# Nanobody design against a Micrococcales prevent-host-death protein

The starting design is a 118-residue nanobody (VHH) modelled against a prevent-host-death family protein from Micrococcales. It lies across a helical surface of the target and the loop that follows it.

Target sequence: MLPAPASPRRDRAQSVQSSELSRNPSRVFAAAERSPVDVTRRDGEDLVLMSKREADARDALLGIAVELIAVATDDRGTLAERMADRFPWMLALGAADRETCARELLDSARASSATRQPHLAVATLTAWRETASALAAGLEGGIVDWFDEPTAVGRP

Starting nanobody: QVKLEESGGGLVQAGGSLRLSCAASGRTDSLYMMGWFRQTPGKERELVAAIRWSGDKTHYADSVKGRFTISRDNAKSTVYLQMNSLKPEDTAVYYCAARSKEVRYFYWGPGTQVTVSS

Folding the sequences together gives this model.
Amino acid sequence: MLPAPASPRRDRAQSVQSSELSRNPSRVFAAAERSPVDVTRRDGEDLVLMSKREADARDALLGIAVELIAVATDDRGTLAERMADRFPWMLALGAADRETCARELLDSARASSATRQPHLAVATLTAWRETASALAAGLEGGIVDWFDEPTAVGRP
Amino acid sequence: QVKLEESGGGLVQAGGSLRLSCAASGRTDSLYMMGWFRQTPGKERELVAAIRWSGDKTHYADSVKGRFTISRDNAKSTVYLQMNSLKPEDTAVYYCAARSKEVRYFYWGPGTQVTVSS
């Protein structure tokens, strides 16, 4: 049995006329915080209203995609080496971390493309870049041996 | 997944004190260190203090030695930063960080603002 008609959650349901933005801005802003909203205008081309976070995530995913194209056209060295050429902050990571980072960046970019959710790739990039920064800061702070601590003897 | 949440930030007069807390939740059984970093606008994140589970070893940046103390509770997964004799240059967003043996990147909290007025 099909469910009763539900409120649309399609691209058209996220489209408003500019008059609605004037009449009911709080509702339109709340909608835009959840996902981009098309704004139609009588005398101009349609516009899109989206959160700054969404816009930034889309720009970041595009940047990642451009760098991955460069990695794909280079056949020298390992994946981790080619990725580090494009993401130089990876050089602050140890070798095992660089390999893990490279694979996770590729996997998250694929997931972001398949799901159209740029935040998956952006979160992964951010986590690794901030880890690289922390490791570099640890070198300045004199705790290098902490970040190189060997794998602990197995857990019980 | 490990989730970090800082608390205790705020506005304080120079010479005053604040105590920051960071609670880790989720899969915390393989965490082996936690620490505090801080960042001012336009600058890179810098290490403030760290504590490692093995040997309860602590480390402090030179700029905070003698004024800040990092500690953890008897139950694992929560750390504190006691900040005494605060100076205006300590003004920053303070981020809790943690590292586990299973997930090789750092976990970060959302940060808490500390503002020290002169």

All structures and outcomes here are computed, not measured. Residues are numbered sequentially along each chain, without an antibody numbering scheme.

CDR3 covers the helical surface. Its R99 and R104 form salt bridges with target D97, and its Y105 rests on target A127, W128 and T131. Binder F106 makes a backbone hydrogen bond to target T131 and nestles among T131, A134, L135 and F147. From the framework, F37 and W108 meet target A134, and R45 pairs with target E130. Along the loop, binder A50, R52, K57 and H59 surround target W146, binder L47 and H59 touch target I143, and binder M33 lies against target F147.

Each round mutates the best design so far, called the reference.

## Round 1: R52V/K57F/Y105W

The predicted outcome of R52V/K57F/Y105W is a large loss of binding to the target. Two long, charged side chains beside target W146 become hydrophobic, and a bulkier ring replaces the tyrosine on target A127, W128 and T131. The variant has no reliable placement, so contacts cannot show which change is responsible. The starting design remains the reference.

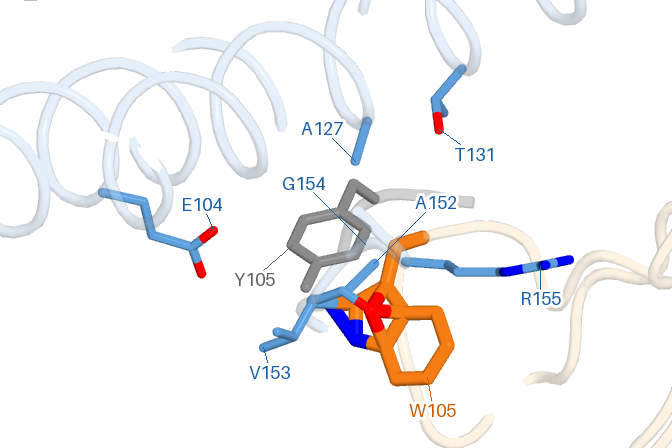
Y105W, with the old side chain in gray, the new one in orange, and target residues including E104, A127 and T131 in blue. These views use one predicted model apiece and draw its polar contacts as dashes; only those that persist from model to model count as bonds in the text.

## Round 2: R52W/Y105M

With R52W/Y105M, predicted binding comes out stronger than for the reference. Binder W52 keeps the arginine's contact with target W146, adds a hydrogen bond to its backbone and reaches target I143. Binder M105 still covers target A127 and W128 but no longer T131. Binder A50 loses touch with target W146, and binder R104 with target T100.

Broader nonpolar contact on the loop and a flexible side chain on the helix could both help, but their effects are not separated. Both mutations carry forward.

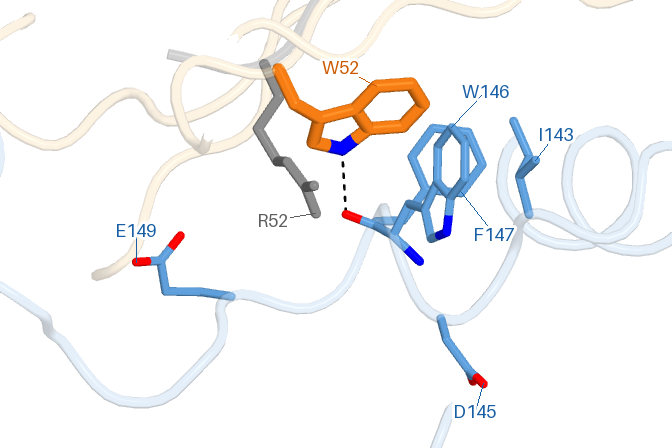
R52W beside target I143, D145, W146, F147 and E149.

## Round 3: W52A/V103T

Where W52A/V103T is made, the binder's predicted affinity climbs. Binder A52 still touches target W146 but gives up the hydrogen bond and the contact with target I143. Binder A50 returns to target W146, while binder Y32 leaves target D148. In CDR3, T103 grazes target W128, where valine had no steady contact.

The tryptophan's extra contacts are evidently dispensable, and removing its bulk may let the target loop settle against CDR2, though V103T could also contribute. This variant becomes the reference.

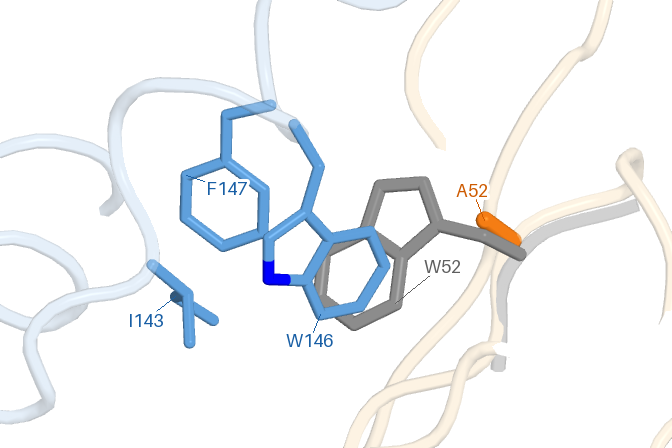
W52A with target I143, W146 and F147.

## Round 4: A52T/R99L

Versus the reference, the A52T/R99L variant is predicted to be much the weaker binder. In the reference, binder R99 forms salt bridges with target D97 and D148, leans on L135 and hydrogen bonds to the backbone of F147. Leucine can make none of the polar interactions and simply rests on target F147. Binder R104 also loses its salt bridge with target D148.

Since binder T52 keeps contact with target W146, the missing arginine is the likelier cause. Neither mutation is kept.

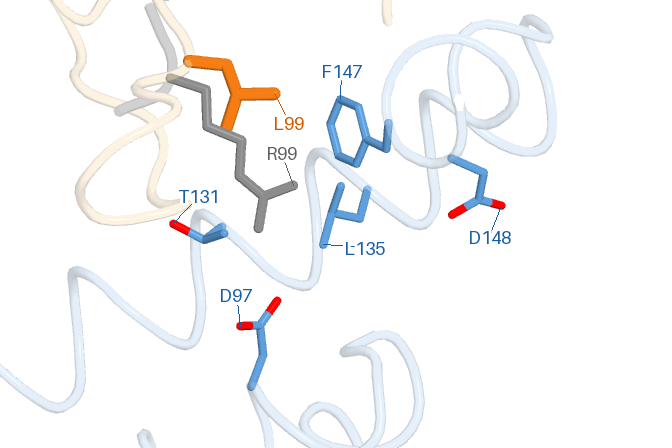
R99L among target D97, T131, L135, F147 and D148.

## Round 5: Y32R/A52K

Y32R/A52K registers a drop in predicted affinity. In the reference, Y32 of CDR1 hydrogen bonds to the backbone of target F147 and lies against F147, E149 and P150, whereas arginine only skims this loop. Binder K52 stays on target W146 and gains a salt bridge with E149, but binder R99 loses its bonds to target D148 and the F147 backbone.

The new charge pair apparently does not make up for a looser fit along the loop. The reference stands.

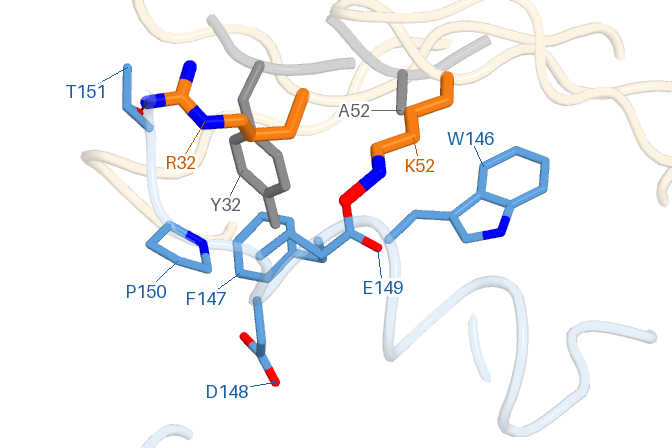
Y32R and A52K along the target loop from W146 to T151.

## Round 6: S54Y/F106Y

The computed outcome of S54Y/F106Y is a severe loss of binding. S54 in CDR2 has no steady target contact, while binder F106 sits in the largely nonpolar patch of target T131, A134, L135 and F147. An added hydroxyl may be hard to accommodate there, but the variant yields no dependable pose, and S54Y cannot be ruled out. Both mutations are dropped.

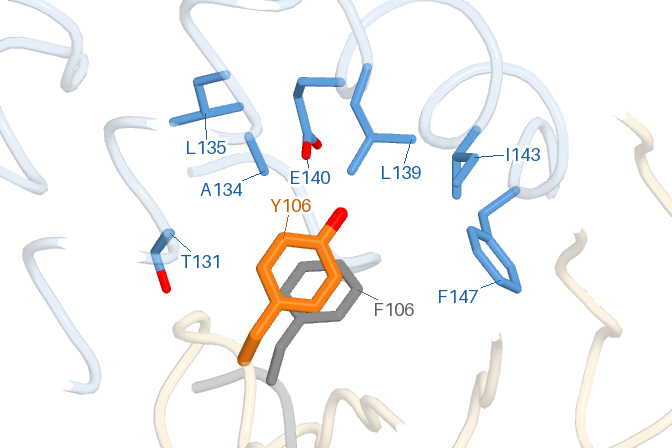
F106Y with target residues including T131, A134, L135 and F147.

## Round 7: Y32R/S54N/G55D

With Y32R/S54N/G55D, modelled binding comes out weaker than for the reference. Binder R32 only brushes target F147, lacking the tyrosine's hydrogen bond and ring packing. Binder R99 again loses its bonds to target D148 and the F147 backbone, and binder F106 parts from F147.

In CDR2, N54 makes no steady contact, and D55 comes just within reach of target E149, where like charges may repel. The reference is unchanged.

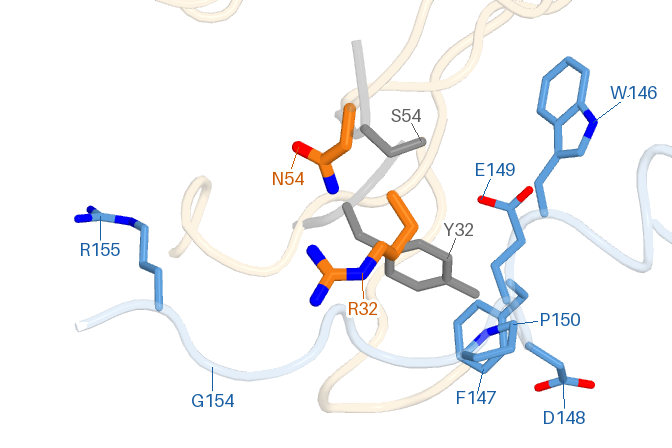
Y32R and S54N with target residues including W146, F147, D148, E149 and P150.

## Round 8: R104H/F106T

Where R104H/F106T is made, expected affinity falls sharply. Binder R104 pairs with target D97 and D148 in the reference, a role that a shorter, mostly neutral histidine is poorly equipped for. Threonine at binder position 106 is too small to replace a phenyl ring against target A134, L135 and F147. These are chemical inferences, as the variant cannot be placed with confidence. It is set aside.

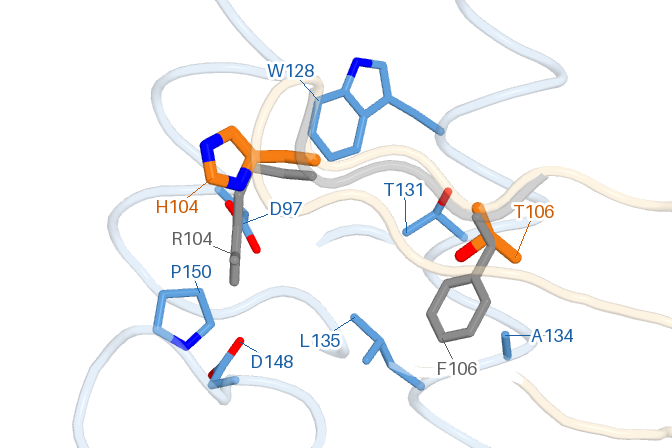
R104H and F106T laid onto the earlier design's pose, near target D97, T131, A134, L135 and D148.

## Round 9: M33V/R104G

Versus the reference, the M33V/R104G variant is predicted to bind far more weakly. Valine shortens the CDR1 side chain that lies on target W146 and F147, and glycine removes the charge facing target D97 and D148 while making CDR3 more flexible. Either could matter, and there is no trustworthy pose to tell them apart. The reference stays.

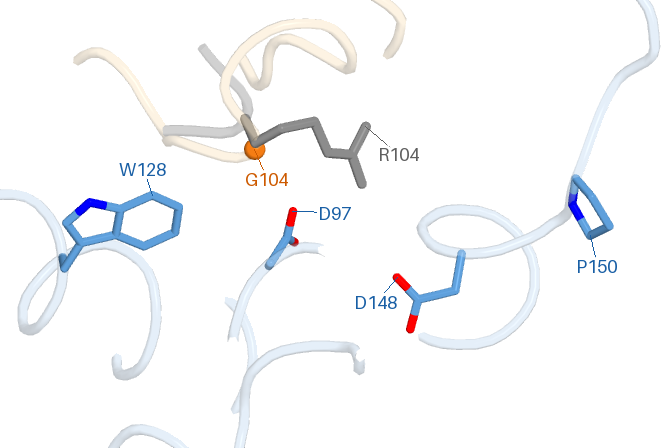
R104G with target D97, W128, D148 and P150.

## Round 10: A50G/S54L/F106R

For A50G/S54L/F106R, predicted affinity is steeply down. Glycine removes the binder methyl group that touches target W146, leucine replaces a serine with no steady contact, and arginine brings a charge to the patch around target A134 and L135. Burying that charge would probably be costly, although no credible complex is available to confirm it. None of these mutations is retained.

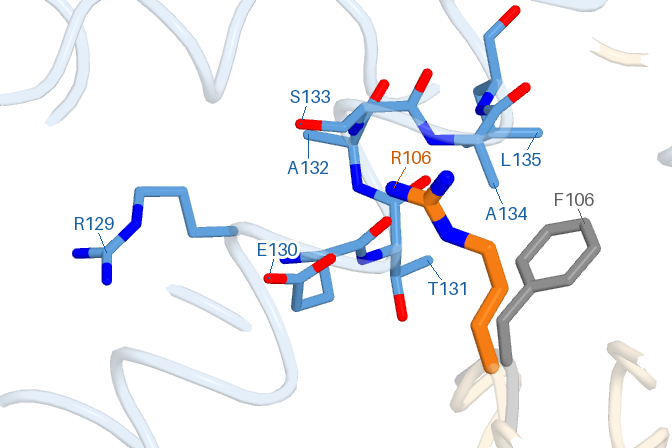
F106R laid onto the earlier design's pose, beside target residues R129 to L135.

## Round 11: Y32R/M105Y

The predicted outcome of Y32R/M105Y is a large loss of binding. Binder Y105 touches target A127 and T131, giving up methionine's contact with W128. Binder R32 rests on target F147 without the tyrosine's hydrogen bond, and binder R99 and F106 lose the same contacts as in round 7.

The drop exceeds those of the earlier Y32R variants, which suggests that an aromatic ring at 105 adds a cost of its own. The reference holds.

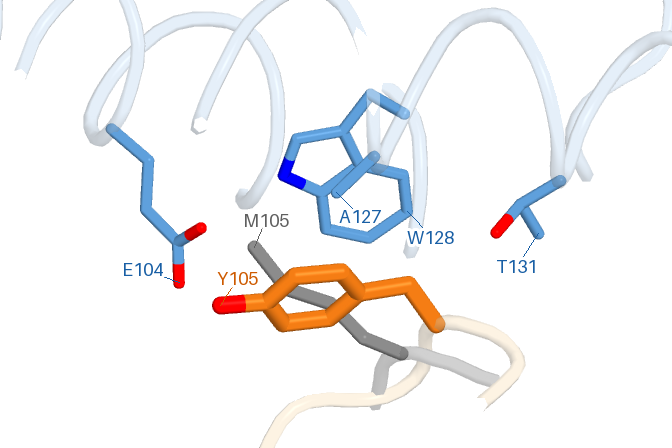
M105Y against target E104, A127, W128 and T131.

## Round 12: K57T/R99H

With K57T/R99H, computed binding comes out weaker than for the reference. Binder T57 keeps the lysine's contact with target W146, but binder H99 scarcely reaches target F147 and forms no salt bridge with D97 or D148. Binder Y32 gains a hydrogen bond to the backbone of target W146. Like leucine, histidine seems to lack the reach and charge that position 99 calls for. The variant is not kept.

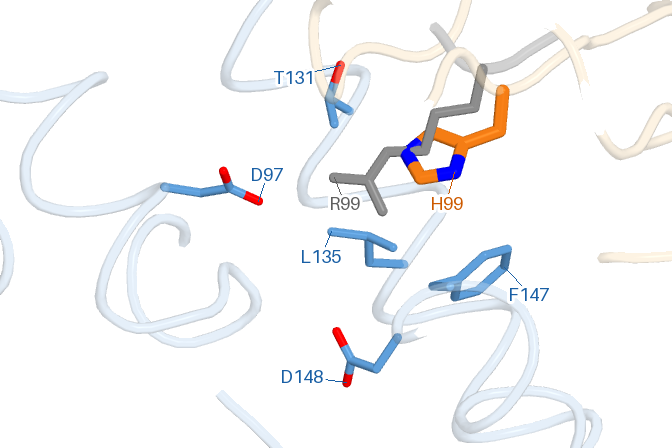
R99H among target D97, T131, L135, F147 and D148.

## Round 13: I51V/H59N/R104H

Where I51V/H59N/R104H is made, predicted affinity slips. In CDR2, V51 remains at the fringe of target W146, and N59 keeps target I143 while trading G141 for W146. Binder H104 hydrogen bonds to target D97 and touches P150, but the arginine's salt bridges are gone, as is the one between binder R99 and target D148.

A neutral hydrogen bond is probably an incomplete substitute for charge at this acidic site. The reference is retained.

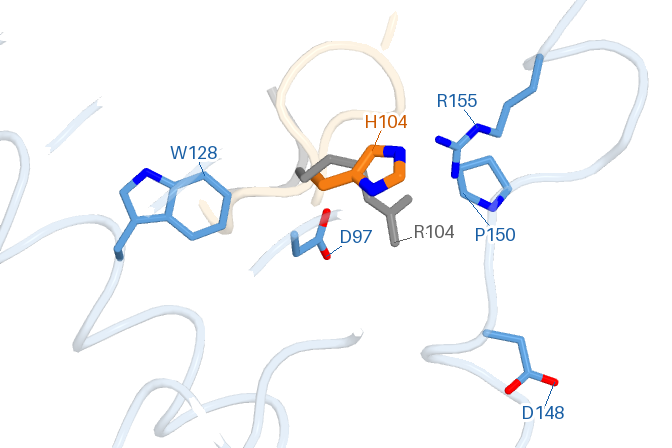
R104H with target D97, W128, D148, P150 and R155.

## Round 14: A50I/I51R/M105L

Versus the reference, the A50I/I51R/M105L variant is predicted to be the stronger binder. Binder I50 spans target W146 and F147, where alanine reached only W146. Binder R51 has no steady target contact, and binder L105 keeps methionine's contacts with target A127 and W128.

Fuller hydrophobic packing on the loop's aromatic rings is a plausible explanation, though no mutation is tested alone. All three carry forward into the new reference.

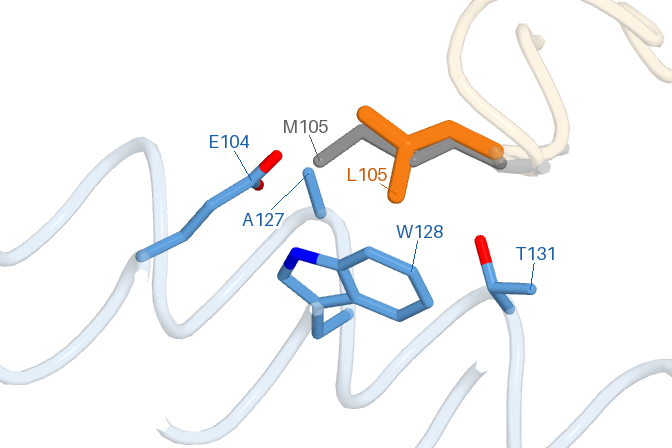
M105L against target E104, A127, W128 and T131.

## Round 15: Y32R/I50T/T58N

For Y32R/I50T/T58N, predicted affinity is essentially flat. Binder R32 lies on target F147, without the tyrosine's hydrogen bond or its contact with P150. Binder T50 keeps target W146 but loses F147, and binder position 58 still makes no steady contact.

The pose shifts, bringing framework F37 and L47 onto target W146 and L47 onto target G141, while binder M33 leaves target F147. The new framework contacts may offset the losses. The reference is not replaced.

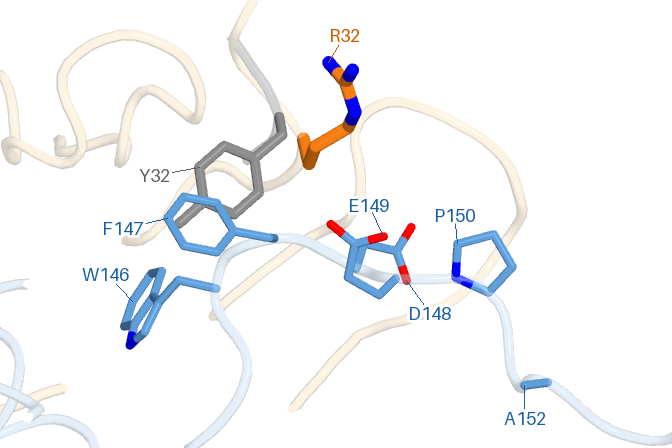
Y32R with target residues W146 to P150 and A152.

## The final design

The best design is the one from round 14, predicted to bind far better than the start. It carries A50I/I51R/R52A/V103T/Y105L, and its interface is modelled with confidence.

Final nanobody: QVKLEESGGGLVQAGGSLRLSCAASGRTDSLYMMGWFRQTPGKERELVAIRAWSGDKTHYADSVKGRFTISRDNAKSTVYLQMNSLKPEDTAVYYCAARSKETRLFYWGPGTQVTVSS

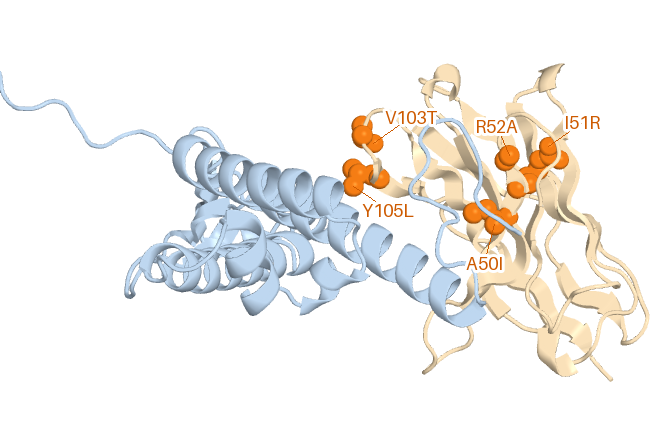
The whole final complex, with the target in pale blue, the binder in pale orange and side chains that differ from the start as orange spheres.

## What this target wants from a binder

Every round combines mutations, so preferences at single positions are inferred. In CDR3, the predictions favor arginine at 99 and 104, facing target D97, and phenylalanine at 106, against target T131, A134, L135 and F147. At binder position 105, they favor leucine or methionine over an aromatic ring on target A127 and W128. Framework F37 and W108 complete the cover over target A134.

On the target loop, the predictions favor nonpolar contact with W146 and F147, supplied by binder M33 and I50, with binder H59 on target I143. Alanine suffices at binder position 52, although tryptophan also appears in an improved design, so no simple size rule applies. Tyrosine is the safer choice at binder position 32, where it hydrogen bonds to the target backbone. Arginine there breaks even only in a variant with a shifted pose.

The main changes to avoid are removing the charge at binder position 99 or 104 and putting a more polar or charged side chain at 106. Every variant that does either is predicted to bind more weakly.